Scientist: How does a nanobody grip a site where small and hydrophobic side chains lie among charged ones and exposed backbone? That is the problem posed by this patch of helices and loops on the bacterial ribonuclease VapC.

The target sequence is MLVLDTHVAVWWAGDPRRLGRAARARLAAAERLGIPAIVFWEIALLVRKRKLDLGMPVSAWTQAIQTVPRVEALPLTPEIAVRADELEMHHDPADRFIVATALRHGAPLVSKDRLMRSLRFVETIW

The starting nanobody is QVQLVESGGGLVQPGRSLRLSCAASGYDPNFFVMAWYRQAPGKQRELVASITIFGITYYADSVKGRFTISRDNGKNTVYLQMNSLKPEDTAVYYCNVPSGDYWGQGTQVTVSS

This is the structural model for those sequences.
């Protein structure tokens, strides 16, 4: 399984040329693509702020992406939420939930974000 | 160098039909979402219909039951079948790939007596 952060989920679905070369190769080969539940909240926020256009309502896009083969939404459980608070990393709550979700599944995180890629306790791909 | 080229617009009487086409070209031939927007004079551009690469569709309430979006992934082309046209459907219709913010030049649809 590979876990996708917010921008990677959007780019993989809509414009894969924006993915890093290694990330694109790994995403093409992976049997399972996990999208943390918090990523859908961040997508909704970006749409509301007019920083992202999905070409359909966020609810419709969310349903559609989960019909894609290999894609699964990963729930934000109480266990993941508690672990997210314990991580020694930057403060952003969404980033903490994404990283904690990746750790819970023992999965690499696909991310372009330099702060995420600087973490030494989670494998990142870009 | 993504290009979107619309065709099929024109002047028609109310109750008639038109079929719009949009051909996409460039390095990325298989976009997850392709969409049609329209803009009437003095109004904001609005989403009309969209379709995923797997054929899942969305329609604005104003066109449900009258318009049908479809796509041919082998030709990277999206279509809009517009039936039972009304004067309020008069607009410039734009093809769009939302993810990369790609837009066509638009095609005029005019519905009048």
């Amino acid at each position: 399984m590979l876990v996708l952060d917010t921008h990677v989920a959007v780019w993989w679905a809509g414009d894969p040329r924006r993915l890093g070369r290694a990330a694109r190769a790994r995403l093409a080969a992976a049997e399972r693509l996990g999208i943390p539940a918090i990523v859908f909240w961040e997508i909704a926020l970006l749409v509301r702020k007019r920083k992202l256009d999905l070409g359909m309502p966020v609810s419709a896009w969310t349903q559609a992406i989960q019909t894609v083969p290999r894609v699964e939404a990963l729930p934000l459980t109480p266990e993941i939420a508690v672990r997210a608070d314990e991580l020694e990393m930057h403060h952003d709550p969404a980033d903490r939930f994404i990283v904690a979700t990746a750790l819970r599944h023992g999965a690499p995180l696909v991310s372009k974000d330099r702060l995420m890629r600087s973490l030494r306790f989670v494998e990142t791909i870009w | 160098q993504v290009q979107l080229v619309e065709s099929g617009g024109g002047l028609v009487q109310p109750g008639r039909s038109l079929r719009l086409s949009c051909a996409a070209s460039g390095y990325d031939p298989n976009f997850f979402v392709m969409a049609w927007y329209r803009q009437a004079p003095g109004k904001q551009r609005e989403l009309v219909a969209s379709i995923t690469i797997f054929g899942i569709t969305y329609y604005a309430d104003s066109v449900k039951g009258r318009f049908t979006i479809s796509r041919d992934n082998g030709k990277n082309t999206v279509y809009l079948q517009m039936n039972s046209l009304k004067p309020e459907d008069t607009a410039v219709y734009y093809c769009n790939v939302p993810s990369g913010d790609y837009w066509g030049q638009g095609t005029q649809v005019t519905v009048s007596s």

Colleague: We number residues sequentially along each chain, not by an antibody scheme. All structures and effects here come from a prediction model, and real binding may differ. Each mutant is made from, and compared with, the best design so far, which we call the template.

Scientist: Binder Tyr102, in CDR3, hydrogen-bonds to target Arg17. Does Tyr102 to Val gain or lose affinity?

Colleague: Neither; predicted affinity is about unchanged. Valine makes no lasting contact, while binder Phe32 gains a backbone hydrogen bond to target Ala13. The bond to Arg17 seems dispensable.

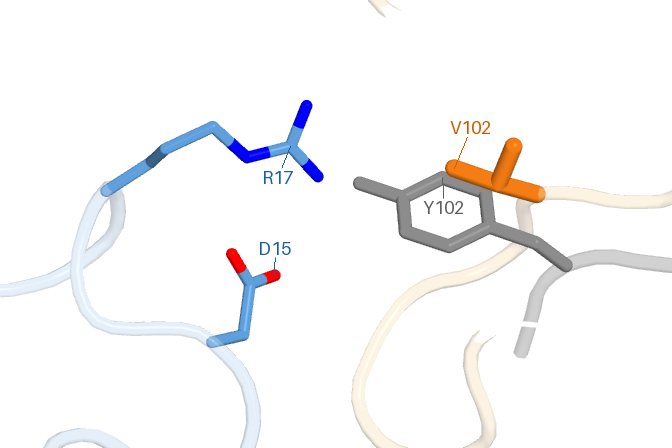
Tyr102 to Val near target Asp15 and Arg17, with the old side chain gray, the new one orange and target residues blue. In every panel, a dashed line is a polar contact in that particular model; the text counts only contacts that most of the models share.

Scientist: In CDR2, binder Ile56 rests on target Ala64 and Thr67; in CDR3, Gly100 grazes target Asp15. Would Ile56 to Thr with Gly100 to Pro be a step backward?

Colleague: No, more like standing still, by prediction. Thr56 keeps Ala64, Pro100 meets Asp15, and the Phe32 backbone bond appears again. But binder Ser99 lets go of target Gly14, and binder Asp101 nears the like-charged target Asp53. Gains and losses may cancel.

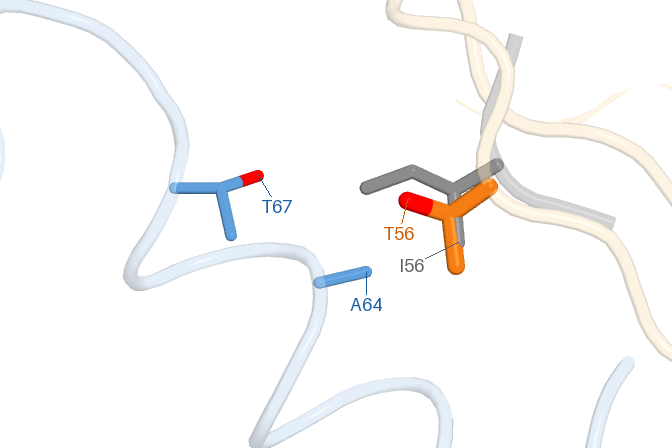
Ile56 to Thr beside target Ala64 and Thr67.

Scientist: Binder Ser99, in CDR3, touches target Gly14 and hydrogen-bonds to its backbone. What's the effect of Ser99 to Val?

Colleague: Positive, the model predicts, so this becomes the template. Valine gives up that bond but touches both Gly14 and target Val10, and nonpolar contact probably suits this spot better. CDR1 adjusts too: Asn30 meets target Pro16, Phe31 meets Asp15, Phe32 bonds to the Ala13 backbone, and Asp28 leaves Arg17.

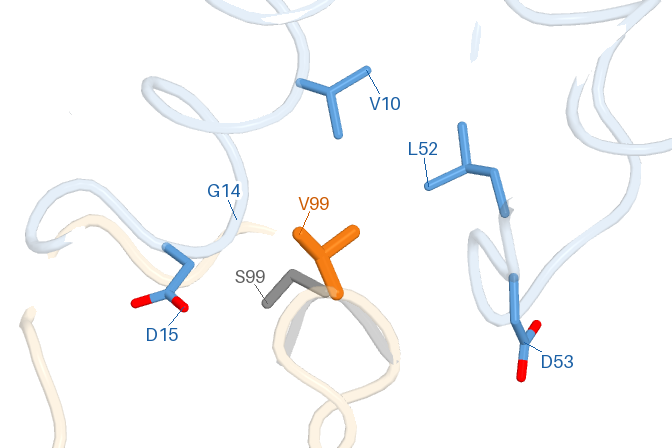
Ser99 to Val among target Val10, Gly14 and Asp15.

Scientist: Binder Pro29, in CDR1, has no regular contact, and Ile56 lies against target Ala64 and Thr67. With Pro29 to Gly and Ile56 to Ala, how would the binder fare?

Colleague: Likely better than the template, and both mutations are carried forward. Neither new residue holds onto the target. Binder Tyr27 gains contact with target Arg17, while Asp28 and Asn30 leave Pro16 and Phe31 leaves Asp15. Glycine may let CDR1 relax, but the contacts don't explain the gain, and neither mutation can be credited alone.

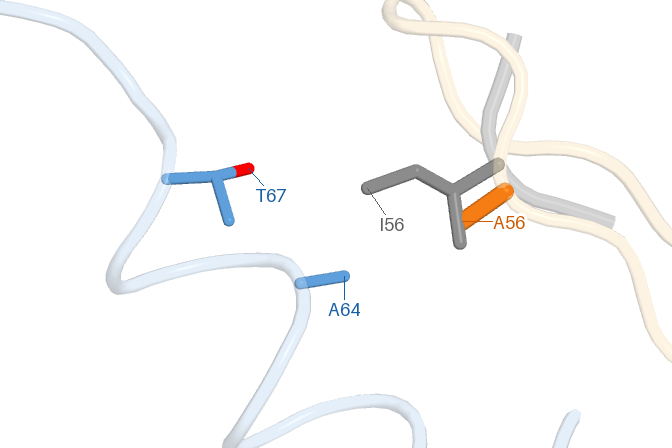
Ile56 to Ala beside target Ala64 and Thr67.

Scientist: Binder Phe32, in CDR1, nestles among target Ala13, Trp61, Ala64, Ile65 and Val68. Does Phe32 to Trp gain or lose affinity?

Colleague: It loses predicted affinity. Tryptophan misses Trp61 and the backbone bond to Ala13, and binder Thr52 comes off target Met56. The larger ring probably cannot seat itself as well in this hydrophobic hollow.

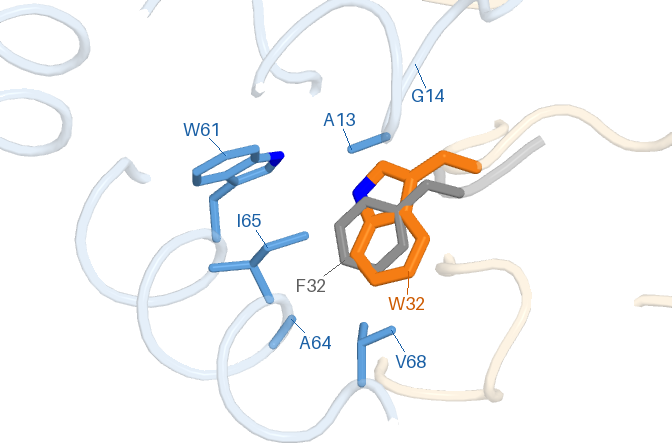
Phe32 to Trp among target Ala13, Trp61, Ala64, Ile65 and Val68.

Scientist: Binder Val99 touches target Val10 and Gly14. Would Val99 to Ala be a step backward?

Colleague: Yes, modelled binding worsens. Alanine keeps Gly14 but falls short of Val10, and binder Thr52 again leaves target Met56. Like serine, it seems to lack the nonpolar reach needed here.

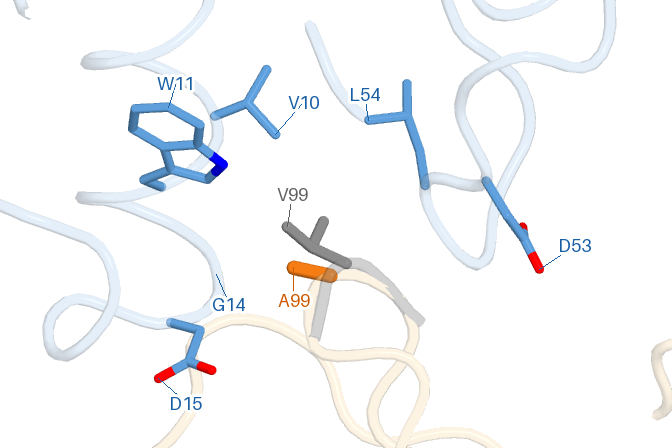
Val99 to Ala near target Val10 and Gly14.

Scientist: Binder Pro98, in CDR3, lies along target Asp53, Leu54 and Gly55. What does Pro98 to Arg do?

Colleague: Negative, and strongly so in the prediction. Arginine touches Asp53 and Leu54 but forms no salt bridge, and contact with Gly55 passes to binder Val33. Binder Tyr58 loses target Met56, and Tyr102 loses the hydrogen bond it now makes to target Asp15. A compact, rigid residue probably fits this loop better than a long charged one.

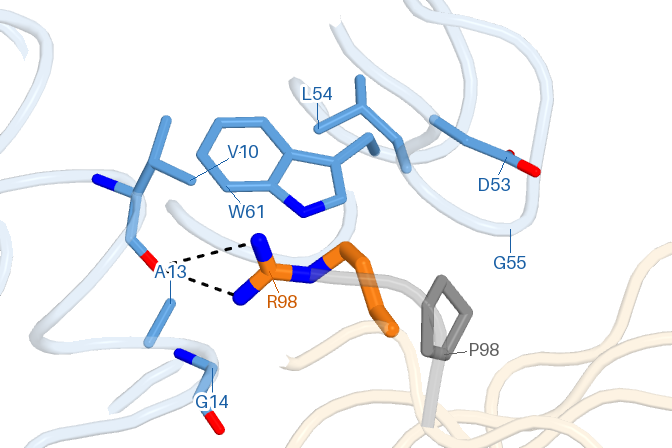
Pro98 to Arg beside target Asp53, Leu54 and Gly55.

Scientist: Binder Val33, in CDR1, touches target Met56, while Tyr58, in CDR2, covers Met56 and Pro57. Were the binder to carry Val33 to Pro and Tyr58 to Leu, how would it fare?

Colleague: Likely far worse than the template. The model cannot place it with confidence, so there are no new contacts to read. Proline could distort the backbone and leucine lacks a flat ring; either might be responsible.

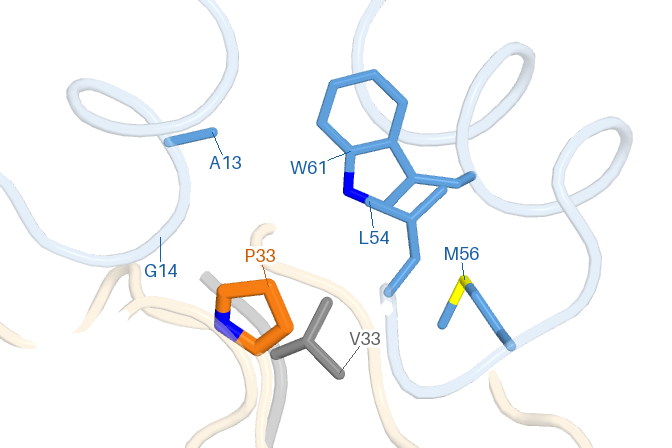
Val33 to Pro near target Leu54, Met56 and Trp61, overlaid on the template's pose.

Scientist: Take Tyr58 to Phe alone, at that same contact with target Met56 and Pro57. Is affinity gained or lost?

Colleague: Neither; it is expected to stay about level. Phenylalanine keeps both partners, suggesting that the hydroxyl adds little. Aromatic faces generally sit well against methionine and proline.

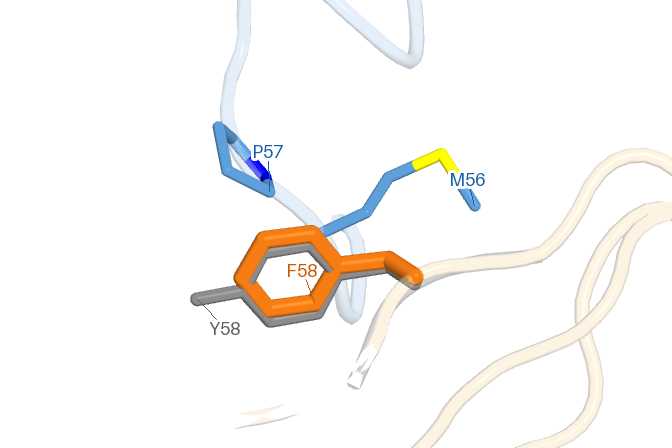
Tyr58 to Phe against target Met56 and Pro57.

Scientist: Binder Val33 meets target Met56, and Val99 meets target Val10 and Gly14. Would Val33 to Tyr with Val99 to His set us back?

Colleague: Yes, predicted binding worsens sharply, and no reliable pose emerges. Both mutations put rings where compact valines sat, so crowding is plausible, but I can't separate their effects.

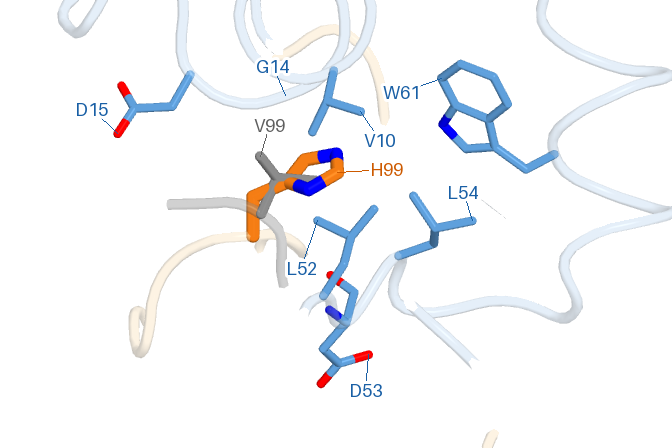
Val99 to His among target Val10, Gly14, Leu54 and Trp61.

Scientist: In CDR2, binder Phe54 leans on target Val68 and Pro69, and Tyr58 on target Met56 and Pro57. What's the effect of Phe54 to Ser with Tyr58 to Gly?

Colleague: Very negative, by prediction, with the binder's placement left uncertain. Two aromatic side chains disappear together, so this mutant cannot say which loss matters.

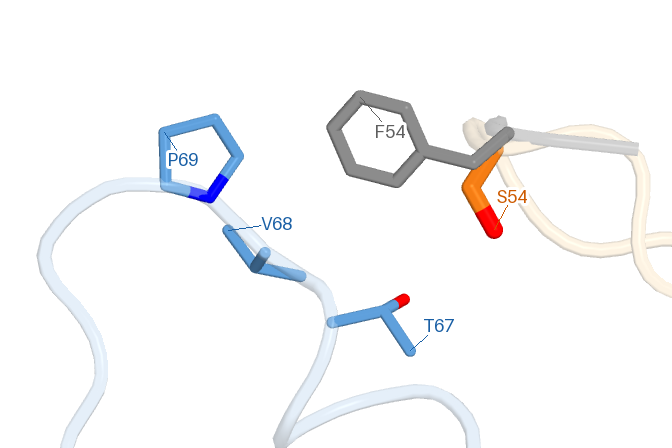
Phe54 to Ser near target Thr67, Val68 and Pro69, overlaid on the template's pose.

Scientist: If Tyr58 to Arg alone replaced the ring over target Met56 and Pro57, how would the binder fare?

Colleague: Likely much worse than the template, and the model settles on no convincing complex. A flexible, charged side chain is presumably a poor cover for these nonpolar residues.

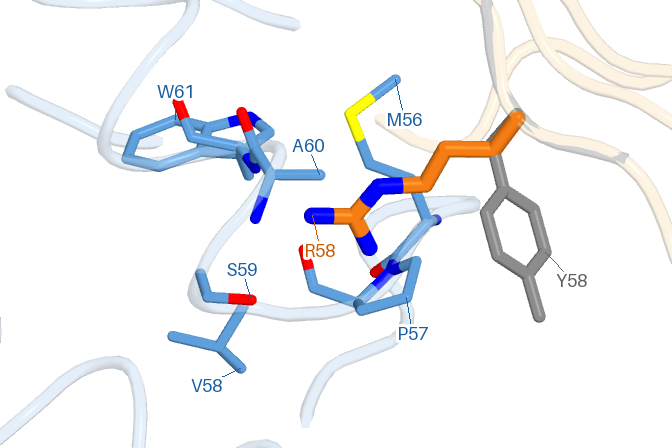
Tyr58 to Arg near target Met56 and Pro57, overlaid on the template's pose.

Scientist: And at that same contact, does Tyr58 to Pro gain or lose affinity?

Colleague: It loses a great deal of predicted affinity, again without a trustworthy pose. Proline is nonpolar but short, and it lacks the backbone hydrogen that a beta strand uses for pairing. Lost coverage and a disturbed strand could both contribute.

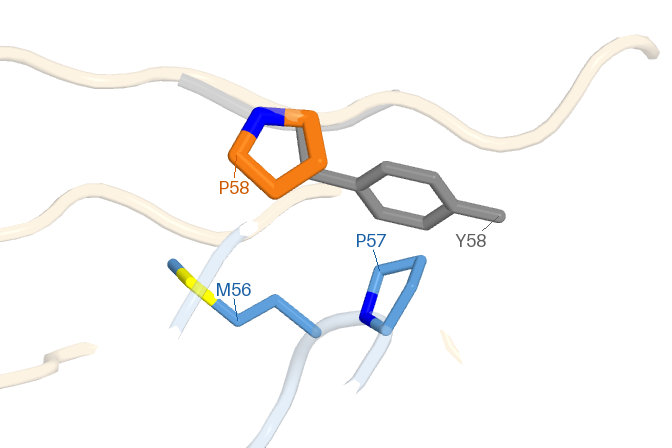
Tyr58 to Pro near target Met56 and Pro57, overlaid on the template's pose.

Scientist: Binder Ser50, in CDR2, hydrogen-bonds to the backbone of target Gly55. Would Ser50 to Met be a step backward?

Colleague: Yes, a long one in the model, which finds no dependable way to dock it. Methionine cannot donate that hydrogen bond, and it is probably too bulky where the target's backbone comes so close.

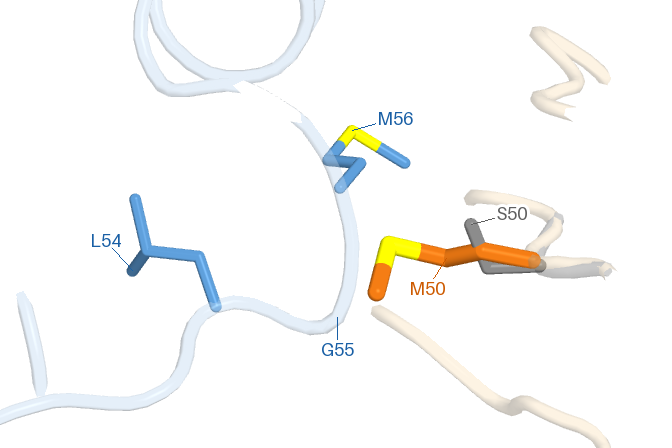
Ser50 to Met near target Leu54, Gly55 and Met56, overlaid on the template's pose.

Scientist: Binder Phe32 fills the hollow by target Ala13 and Trp61, and Tyr58 covers target Met56 and Pro57. What about Phe32 to Val with Tyr58 to Ile?

Colleague: Negative, with a large predicted loss and no clear binding position. Both replacements are hydrophobic, so size and shape probably matter too, though neither mutation is tested alone.

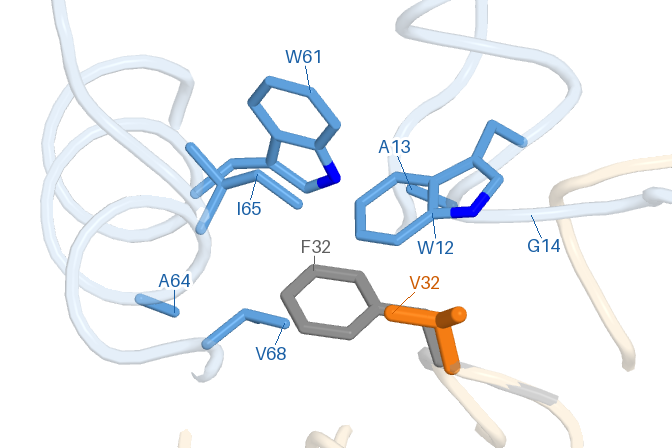
Phe32 to Val among target Ala13, Trp61, Ile65 and Val68, overlaid on the template's pose.

Scientist: Binder Phe54 still rests on target Val68 and Pro69. Were the binder to carry Phe54 to Gly, how would it fare?

Colleague: Likely better than the template, which it now replaces. Glycine makes no persistent contact and nothing is gained elsewhere, so the contacts offer no explanation; perhaps the CDR2 turn prefers glycine's flexibility. Since this ring is dispensable, suspicion for the earlier loss with Ser54 and Gly58 falls mainly on Gly58.

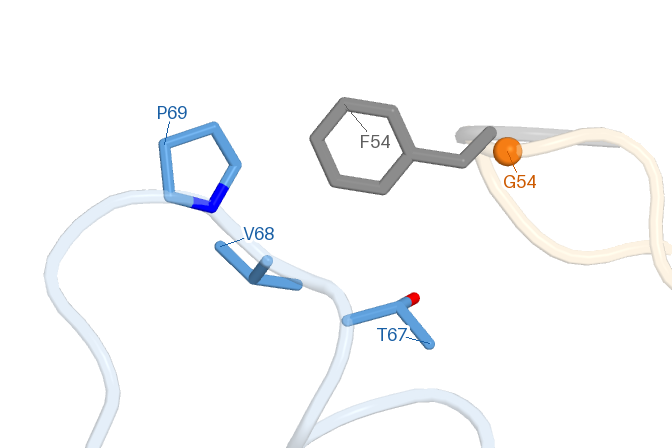
Phe54 to Gly near target Thr67, Val68 and Pro69.

Scientist: Binder Tyr58 lies over target Met56 and Pro57. Does Tyr58 to Trp gain or lose affinity?

Colleague: Neither; computed affinity is about the same, so tyrosine stays. Tryptophan keeps Pro57 but not Met56. An aromatic face over the proline may be enough.

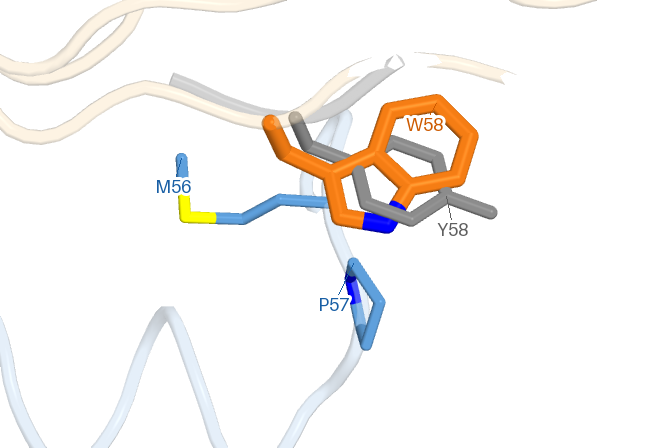
Tyr58 to Trp beside target Met56 and Pro57.

Scientist: So which design comes out best?

Colleague: The one carrying Pro29 to Gly, Phe54 to Gly, Ile56 to Ala and Ser99 to Val. It is predicted to bind far better than the start, though confidence in its interface is only moderate.

Its sequence is QVQLVESGGGLVQPGRSLRLSCAASGYDGNFFVMAWYRQAPGKQRELVASITIGGATYYADSVKGRFTISRDNGKNTVYLQMNSLKPEDTAVYYCNVPVGDYWGQGTQVTVSS

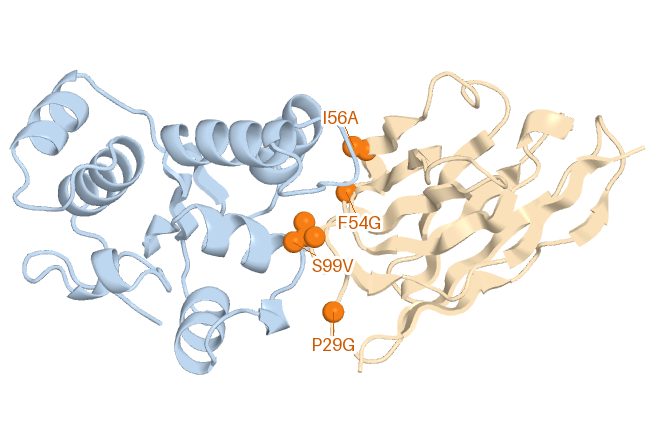
The whole final complex, with the target pale blue, the binder pale orange and side chains that differ from the start shown as orange spheres.

Scientist: What does this target want from a binder?

Colleague: The predictions favor well-fitted nonpolar contacts. Binder position 32 prefers phenylalanine to tryptophan in the hollow around target Trp61. Position 58 wants an aromatic ring over target Pro57, with tyrosine, phenylalanine and tryptophan about equal. At 99, valine reaches target Val10 where serine and alanine do not.

Along the target loop from Asp53 to Met56, they favor keeping binder Pro98 compact and Ser50 small and able to bond to backbone. Binder Val33 touches that loop too, but was only mutated alongside other residues. Framework Tyr37, bonded to target Asp53, and Leu47, against target Gly55, remain untested.

Not every contact needs keeping. Tyr102 was replaceable in the starting design, and the best design has glycine at binder positions 29 and 54 and alanine at 56. What the predictions advise against is arginine at 58 or 98, extra bulk at 32 or 50, and giving up the aromatic ring at 58.